# Variants of a nanobody against a Photorhabdus luminescens protein

The target is a protein, or one domain of it, from Photorhabdus luminescens subsp. laumondii TTO1 (genome segment 12/17).

Target sequence: MAFLVKADRTTKEVFAEDFPANKGMEGEFDVQDLTNFVGGYLEMVTLRPPLNINGKEYCYMLCDEDGKRKEYPVNYIACEYLVGSHLVGSDFVVGDVVFLERHEIS

Starting nanobody, numbered sequentially along the chain: EVQLVESGGGLVQPGGSLRLSCAASGFTISNYALAWYRQAPGKGRELVAGILINGYTGYADSVKGRFTISRDNAKNTLYLQMNSLRPEDTAVYYCAAFEVLPPDTPGEEHWGQGTLVTVSS

Structure prediction before any mutation:
Amino acid sequence: MAFLVKADRTTKEVFAEDFPANKGMEGEFDVQDLTNFVGGYLEMVTLRPPLNINGKEYCYMLCDEDGKRKEYPVNYIACEYLVGSHLVGSDFVVGDVVFLERHEIS
Amino acid sequence: EVQLVESGGGLVQPGGSLRLSCAASGFTISNYALAWYRQAPGKGRELVAGILINGYTGYADSVKGRFTISRDNAKNTLYLQMNSLRPEDTAVYYCAAFEVLPPDTPGEEHWGQGTLVTVSS
């Protein structure tokens, strides 16, 4: 299960099995579906320690690597999840992001 | 009845300082991410600084080292200390509050009416 966190402050749980062109291993998202969620070139950030949201543990965050150049809005919900361990340098996360469990990408 | 009211704007010389305040009424800011945005004539609204619920702060590159955002939850107020002001800092400054709630729960978003800061010799 992946957790989509949009910059308009909406969230959605998404499942790889719900996408008709899923060609990865069971429970894994296809790269094109992930690209569609974030809208650009994927940057994968490994979350150390893993992030716990609503009782689930997420090991990765995907975002558009050009989000600041594209002037995407600040994603305040994602920033609040990441504060304390994953935000550094007086910086914010921008644009839509997807949090992934360990088995959902390889 | 929900309001954010900015104050502290005005005319200041380059190199000067101003402190902006944003008083919230009708809600408590403790569960809100807070931010200052600005809009210069002929430009879009841009982030200046933000402060998260636990106190983590972020700044636009153009103001890092010169501006300091802070919050006082007991007074229900957001602040922006602006030092070493430059003509390009001239803009209407808005405070904003973004409610942070559990997943799948829509949060409220509130904006002030703005306060004008003019930096001119």
């Amino acid at each position: 299960m992946a957790f989509l966190v949009k910059a308009d402050r909406t969230t959605k749980e998404v499942f790889a099995e719900d996408f008709p062109a899923n060609k990865g291993m069971e429970g894994e998202f296809d790269v094109q579906d992930l690209t569609n969620f974030v809208g650009g070139y994927l940057e994968m950030v490994t979350l150390r320690p893993p992030l716990n949201i609503n009782g689930k543990e997420y090991c990765y965050m995907l975002c558009d690597e050009d989000g600041k150049r594209k002037e995407y809005p600040v994603n305040y919900i994602a920033c609040e999840y990441l504060v304390g361990s994953h935000l550094v340098g007086s910086d914010f996360v921008v644009g839509d992001v997807v949090f992934l469990e360990r088995h959902e990408i390889s | 009845e929900v309001q954010l009211v900015e104050s502290g704007g005005g005319l200041v010389q380059p190199g000067g300082s101003l402190r902006l305040s944003c008083a919230a009424s009708g809600f408590t800011i403790s569960n809100y991410a807070l931010a200052w945005y600005r809009q210069a004539p002929g430009k879009g609204r841009e982030l200046v600084a933000g402060i998260l619920i636990n106190g983590y702060t972020g700044y636009a590159d153009s103001v890092k080292g010169r501006f300091t955002i802070s919050r006082d939850n007991a007074k229900n107020t957001l602040y922006l200390q602006m030092n070493s002001l430059r003509p390009e800092d001239t803009a209407v400054y808005y405070c904003a509050a973004f409610e942070v709630l559990p997943p799948d729960t829509p949060g409220e978003e509130h904006w002030g009416q703005g306060t004008l800061v003019t930096v001119s010799s």

All structures and outcomes here are computed predictions about the interface, untested by experiment.

1. G58M with P103L is predicted to be beneficial relative to the start. In the nanobody's CDR2, Gly58 only grazes the target, whereas Met58 lies against target Tyr76 and Phe92. In CDR3, Leu103 meets target Phe3, as the proline did. Nanobody Thr57 gains a backbone hydrogen bond to target Ser90, while nanobody Leu52 and Tyr56 lose contact with target Phe92. Methionine plausibly fills space between aromatic rings, but neither change is tested alone. Both enter the working design, the best so far, on which each new variant is built and against which it is judged.

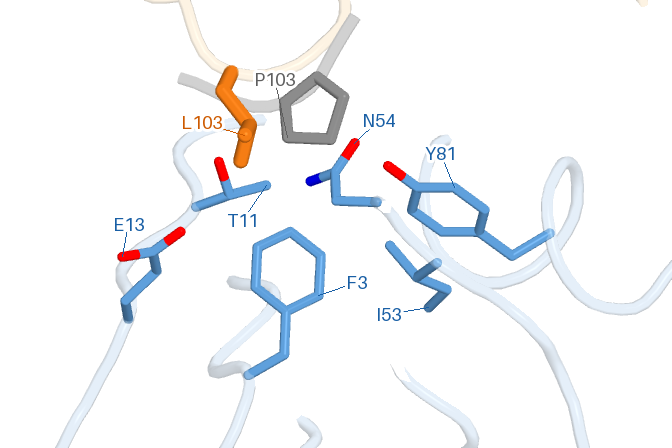
P103L near target Phe3, Thr11 and Glu13, with the old side chain gray, the new one orange and target residues blue. Dashes in these pictures mark polar contacts in a single prediction; only those that persist from model to model count as bonds in the text.

2. L52A with G107K scores far below the working design and is dropped. Leu52 in CDR2 rests on target Cys79, Glu80 and Val83, while Gly107 in CDR3 skims target Arg9. The variant cannot be placed reliably on the target. Alanine may leave a cavity, or lysine may crowd and repel the arginine.

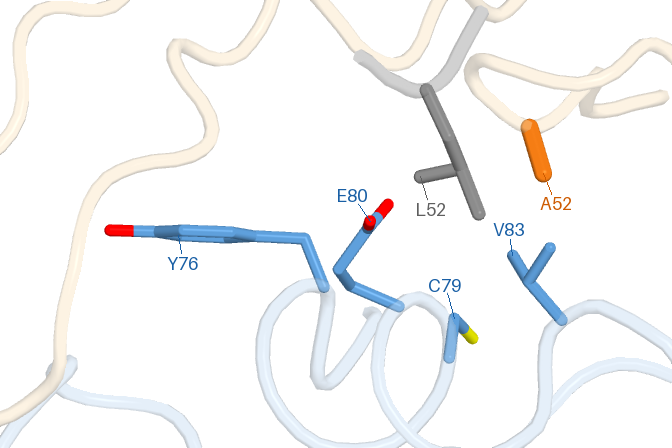
L52A beside target Tyr76, Cys79, Glu80 and Val83.

3. E109Y is computed to be strongly unfavorable. Glu109 in CDR3 forms a salt bridge with target Arg9. Tyrosine still lies against that arginine but carries no charge, which suggests that contact alone cannot replace the ion pair. Glu109 stays.

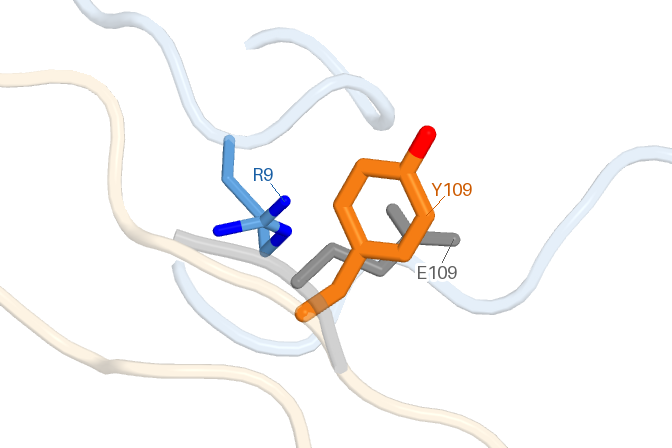
E109Y beside target Arg9.

4. I53M with Y56R is predicted to be deleterious. In CDR2, Met53 keeps isoleucine's packing and backbone hydrogen bond with target Glu80. Tyr56 covers target Val83, Leu87 and Ser90 and hydrogen-bonds to the backbone of Ser90 and Asp91; Arg56 retains only the Asp91 bond. That loss is the likelier cause, and a new salt bridge from nanobody Lys64 to target Asp91 does not make up for it. Neither change is kept.

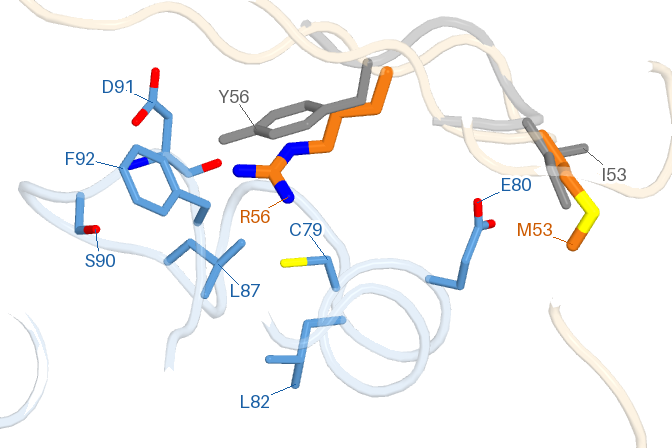
Y56R and I53M with target Glu80, Leu87, Ser90 and Asp91.

5. Y56I scores far below the working design, and its position on the target is uncertain. Isoleucine is hydrophobic but shorter than tyrosine and has no hydroxyl, so it probably cannot hold CDR2 against the target loop around Ser90. Tyr56 remains.

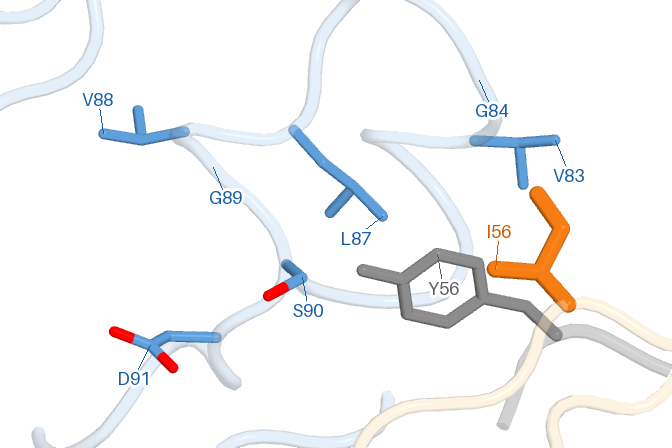
Y56I near target Val83, Leu87, Ser90 and Asp91.

6. Together, A33M and Y59L are computed to be highly unfavorable and are discarded. Ala33 in CDR1 sits against target Tyr76, while Tyr59 in CDR2 brushes target Ser90 and Phe92. No trustworthy complex emerges. Methionine may be too large for the space beside Tyr76, though either change could be responsible.

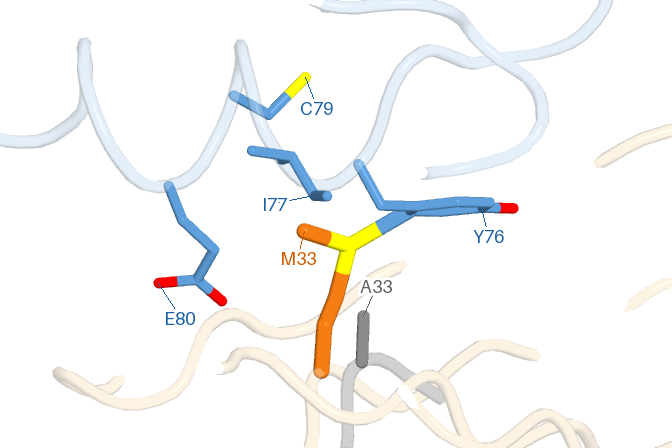
A33M with target Tyr76, Ile77, Cys79 and Glu80.

7. F98Q is predicted to be strongly deleterious. Phe98 in CDR3 contacts target Arg9 and Tyr76, both natural partners for an aromatic ring. The variant has no dependable model, but a flexible, polar glutamine probably cannot supply the same flat surface. Phe98 is retained.

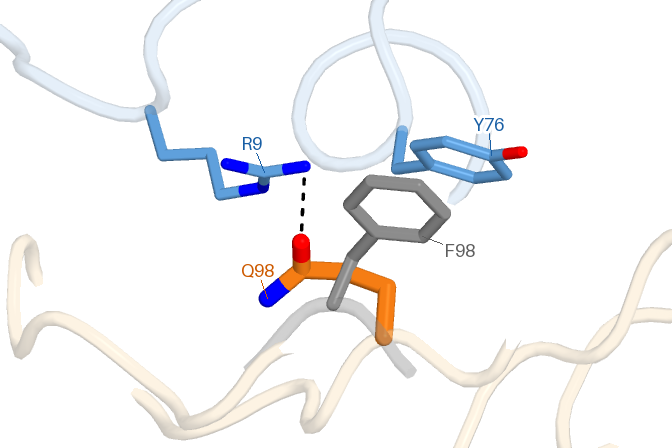
F98Q beside target Arg9 and Tyr76.

8. M58L with G107E scores far below the working design and is set aside, with no reliable arrangement to inspect. Branched leucine may fit target Tyr76 and Phe92 less well than nanobody Met58 does. Alternatively, CDR3 may need glycine near target Arg9: both lysine and glutamate there accompany large losses, though each comes with another change.

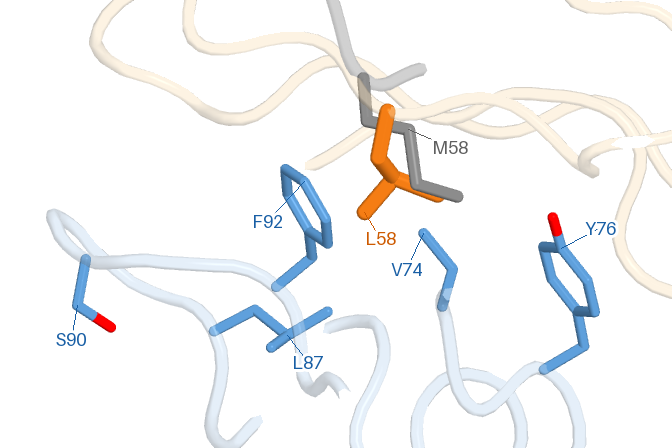
M58L near target Val74, Tyr76 and Phe92.

9. Y56W with Y59F is computed to be unfavorable. In CDR2, Trp56 spreads over target Val83, Leu87, Val88 and Gly89 but loses tyrosine's bonds to the backbone of Ser90 and Asp91. Nanobody Thr57 also loses its bond to target Ser90, while Phe59 is as peripheral as the tyrosine it replaces. A larger ring seems a poor trade for hydrogen bonds, and both tyrosines stay.

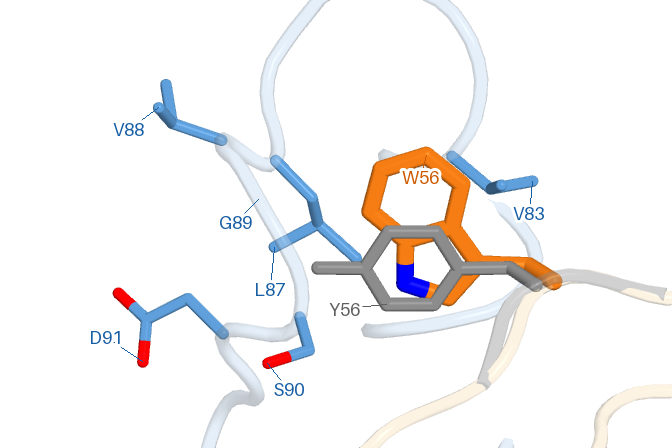
Y56W with target Val83 and the loop from Leu87 to Asp91.

10. Y56I with P106K scores below the working design and is not adopted. Of tyrosine's target partners, Ile56 keeps only Val83. In CDR3, Lys106 settles against target Thr10, which proline hardly reaches. The loss is milder than with Y56I alone, so lysine may compensate in part.

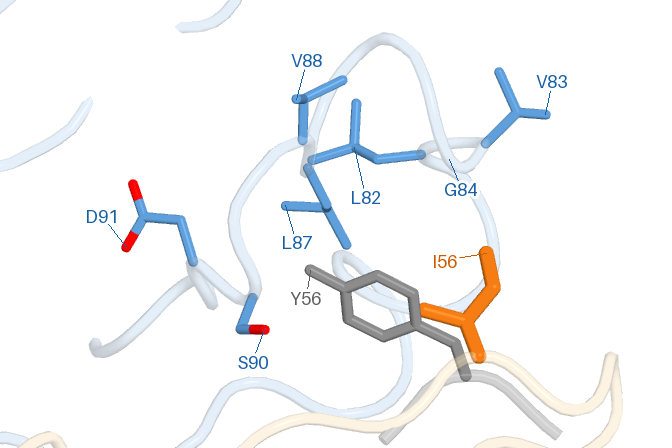
Y56I beside target Val83, Leu87, Val88 and Ser90.

11. The pair N54W and E109W is predicted to be severely deleterious and is rejected. Asn54 in CDR2 touches target Val83, and Glu109 in CDR3 pairs with target Arg9. Where the tryptophans would sit is unresolved. Removing the salt bridge could suffice, as variant 3 suggests, so the effect of N54W is unknown.

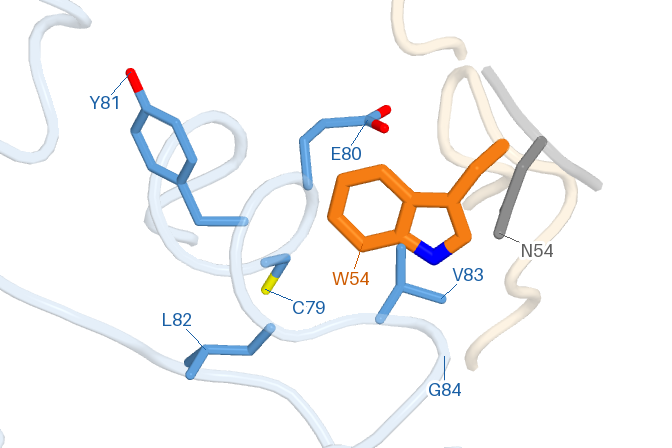
N54W laid onto the earlier design's pose, near target Glu80, Tyr81 and Val83.

12. E99D scores above the working design. In CDR3, Glu99 scarcely meets target Arg9, whereas Asp99 hydrogen-bonds to it through its own backbone. Nanobody Val100 gains contact with target Tyr76 and Ile77, and nanobody Tyr59 forms a backbone bond with target Ser90. Since the charge is unchanged, the shorter side chain may simply let the loop seat better. Asp99 is carried forward.

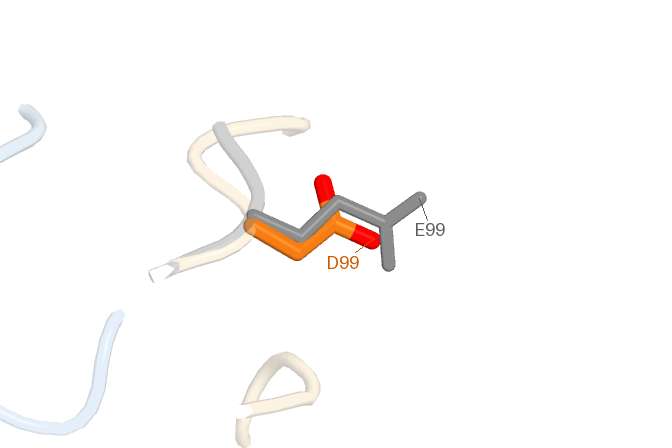
E99D, with no target residue close enough to be drawn.

13. P102H is predicted to be roughly neutral. Pro102 in CDR3 rests on target Thr11, while His102 only grazes target Arg9. Nanobody Leu103 gains contact with target Ile77 as nanobody Pro106 leaves target Asp8, so the loop appears to swap contacts of similar value. The working design keeps Pro102.

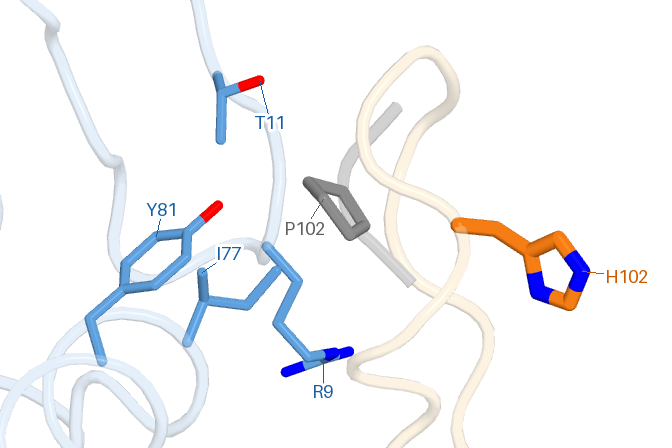
P102H with target Arg9, Thr11, Ile77 and Tyr81.

14. L52N is computed to be very unfavorable, and the nanobody finds no convincing placement. Asparagine is near leucine in size but polar, which probably suits the surface formed by target Cys79, Glu80 and Val83 poorly. CDR2 retains Leu52.

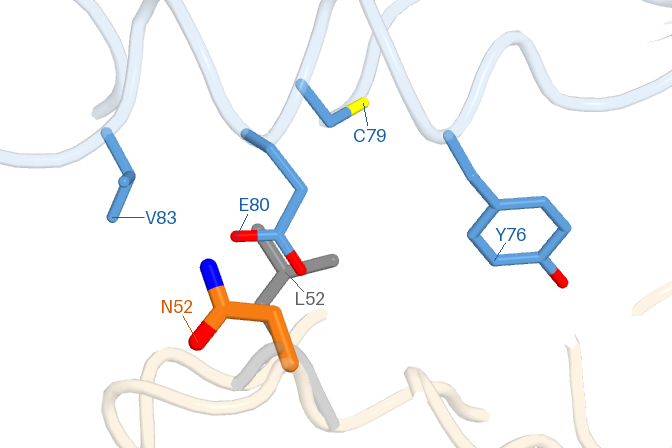
L52N laid onto the earlier design's pose, with target Tyr76, Cys79, Glu80 and Val83.

15. T57P with D104N is computed to be favorable. In CDR2, Pro57 gives up threonine's backbone bond to target Ser90. In CDR3, Asn104 merely skirts target Thr10 and Thr11, as aspartate did. The contacts do not explain the gain; a stiffer loop or the removal of a negative charge might. Both changes join the working design.

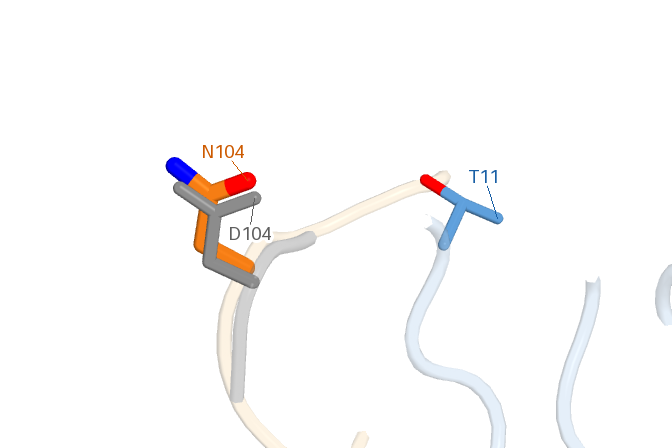
D104N beside target Thr11.

16. P57Y scores below the working design. Either residue at this CDR2 position makes only glancing contact with target Ser90, but nanobody Met58 now loses a contact with target Cys79. The effect may be indirect, with proline helping to position its neighbor. Pro57 stays.

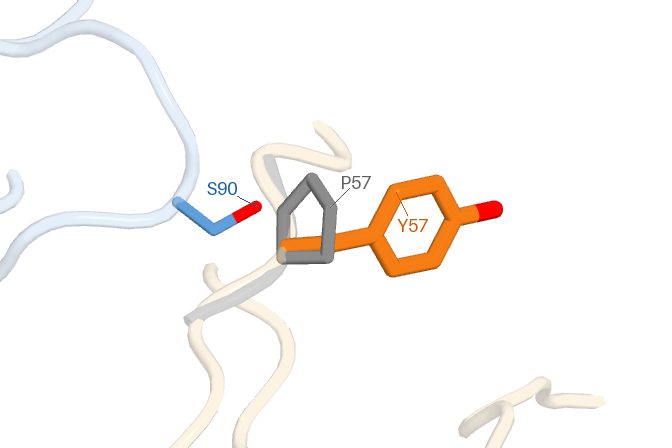
P57Y beside target Ser90.

17. Y56K with D99E is predicted to be strongly deleterious. Nanobody Lys56 just reaches target Leu87, losing tyrosine's packing and its bonds to the target backbone at Val88, Ser90 and Asp91. Restoring Glu99 in CDR3 removes the backbone bond to target Arg9. Nanobody Leu103 picks up the target's Phe3, Ile53 and Asn54, without rescuing the variant. Both changes probably contribute, and neither is kept.

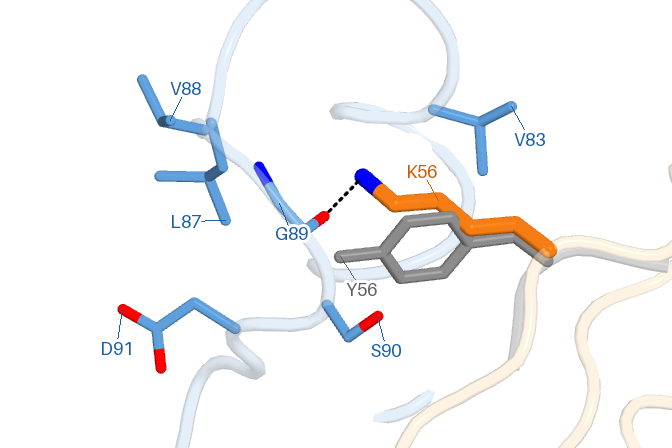
Y56K with target Val83 and the loop from Leu87 to Asp91.

18. L52E scores far below the working design and yields no credible complex. It would replace leucine's packing on target Cys79, Glu80 and Val83 with a negative charge beside Glu80. Repulsion may contribute, but lost hydrophobic contact is the explanation that also fits alanine and asparagine here. The nanobody keeps Leu52.

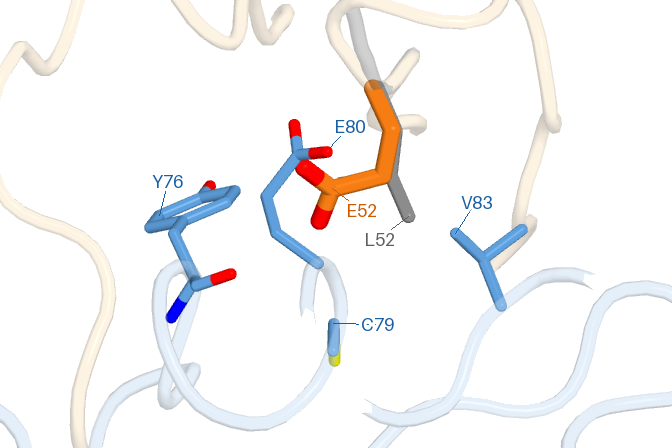
L52E laid onto the earlier design's pose, near target Tyr76, Cys79, Glu80 and Val83.

The best design overall is variant 15, carrying T57P, G58M, E99D, P103L and D104N. It scores far above the start, and its interface is predicted with moderate confidence.

Final sequence: EVQLVESGGGLVQPGGSLRLSCAASGFTISNYALAWYRQAPGKGRELVAGILINGYPMYADSVKGRFTISRDNAKNTLYLQMNSLRPEDTAVYYCAAFDVLPLNTPGEEHWGQGTLVTVSS

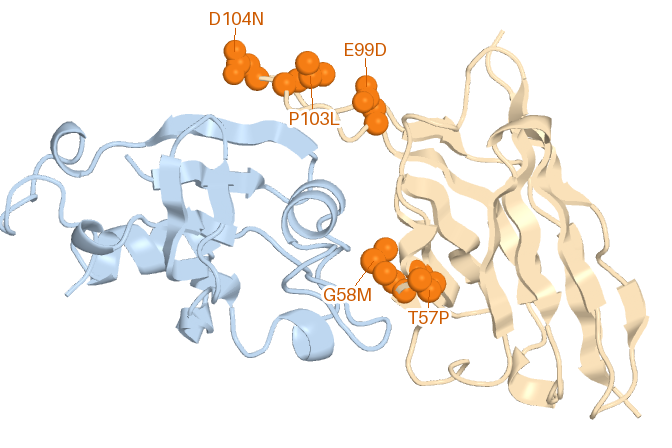
The final complex, with the target pale blue, the nanobody pale orange and side chains that differ from the start as orange spheres.

The predictions favor a binder that covers the target's Tyr76, Cys79, Val83 and Phe92 with well-fitted hydrophobic side chains. Nanobody Leu52 has the clearest support, while Met58 and a small Ala33 are supported only by paired changes. At nanobody position 56 they favor tyrosine, whose ring and hydroxyl can combine packing with hydrogen bonds to the target loop from Val88 to Asp91.

Around target Arg9, they favor an aromatic Phe98, a negatively charged Glu109 and the shorter acid Asp99 in CDR3, possibly with glycine at 107. Nanobody Pro57 is preferred to tyrosine despite little direct contact, and position 102 tolerates histidine. The changes to avoid in the binder are polar or charged residues at 52, replacement of Tyr56 even by another large or hydrophobic residue, loss of the ring at 98 and loss of the charge at 109.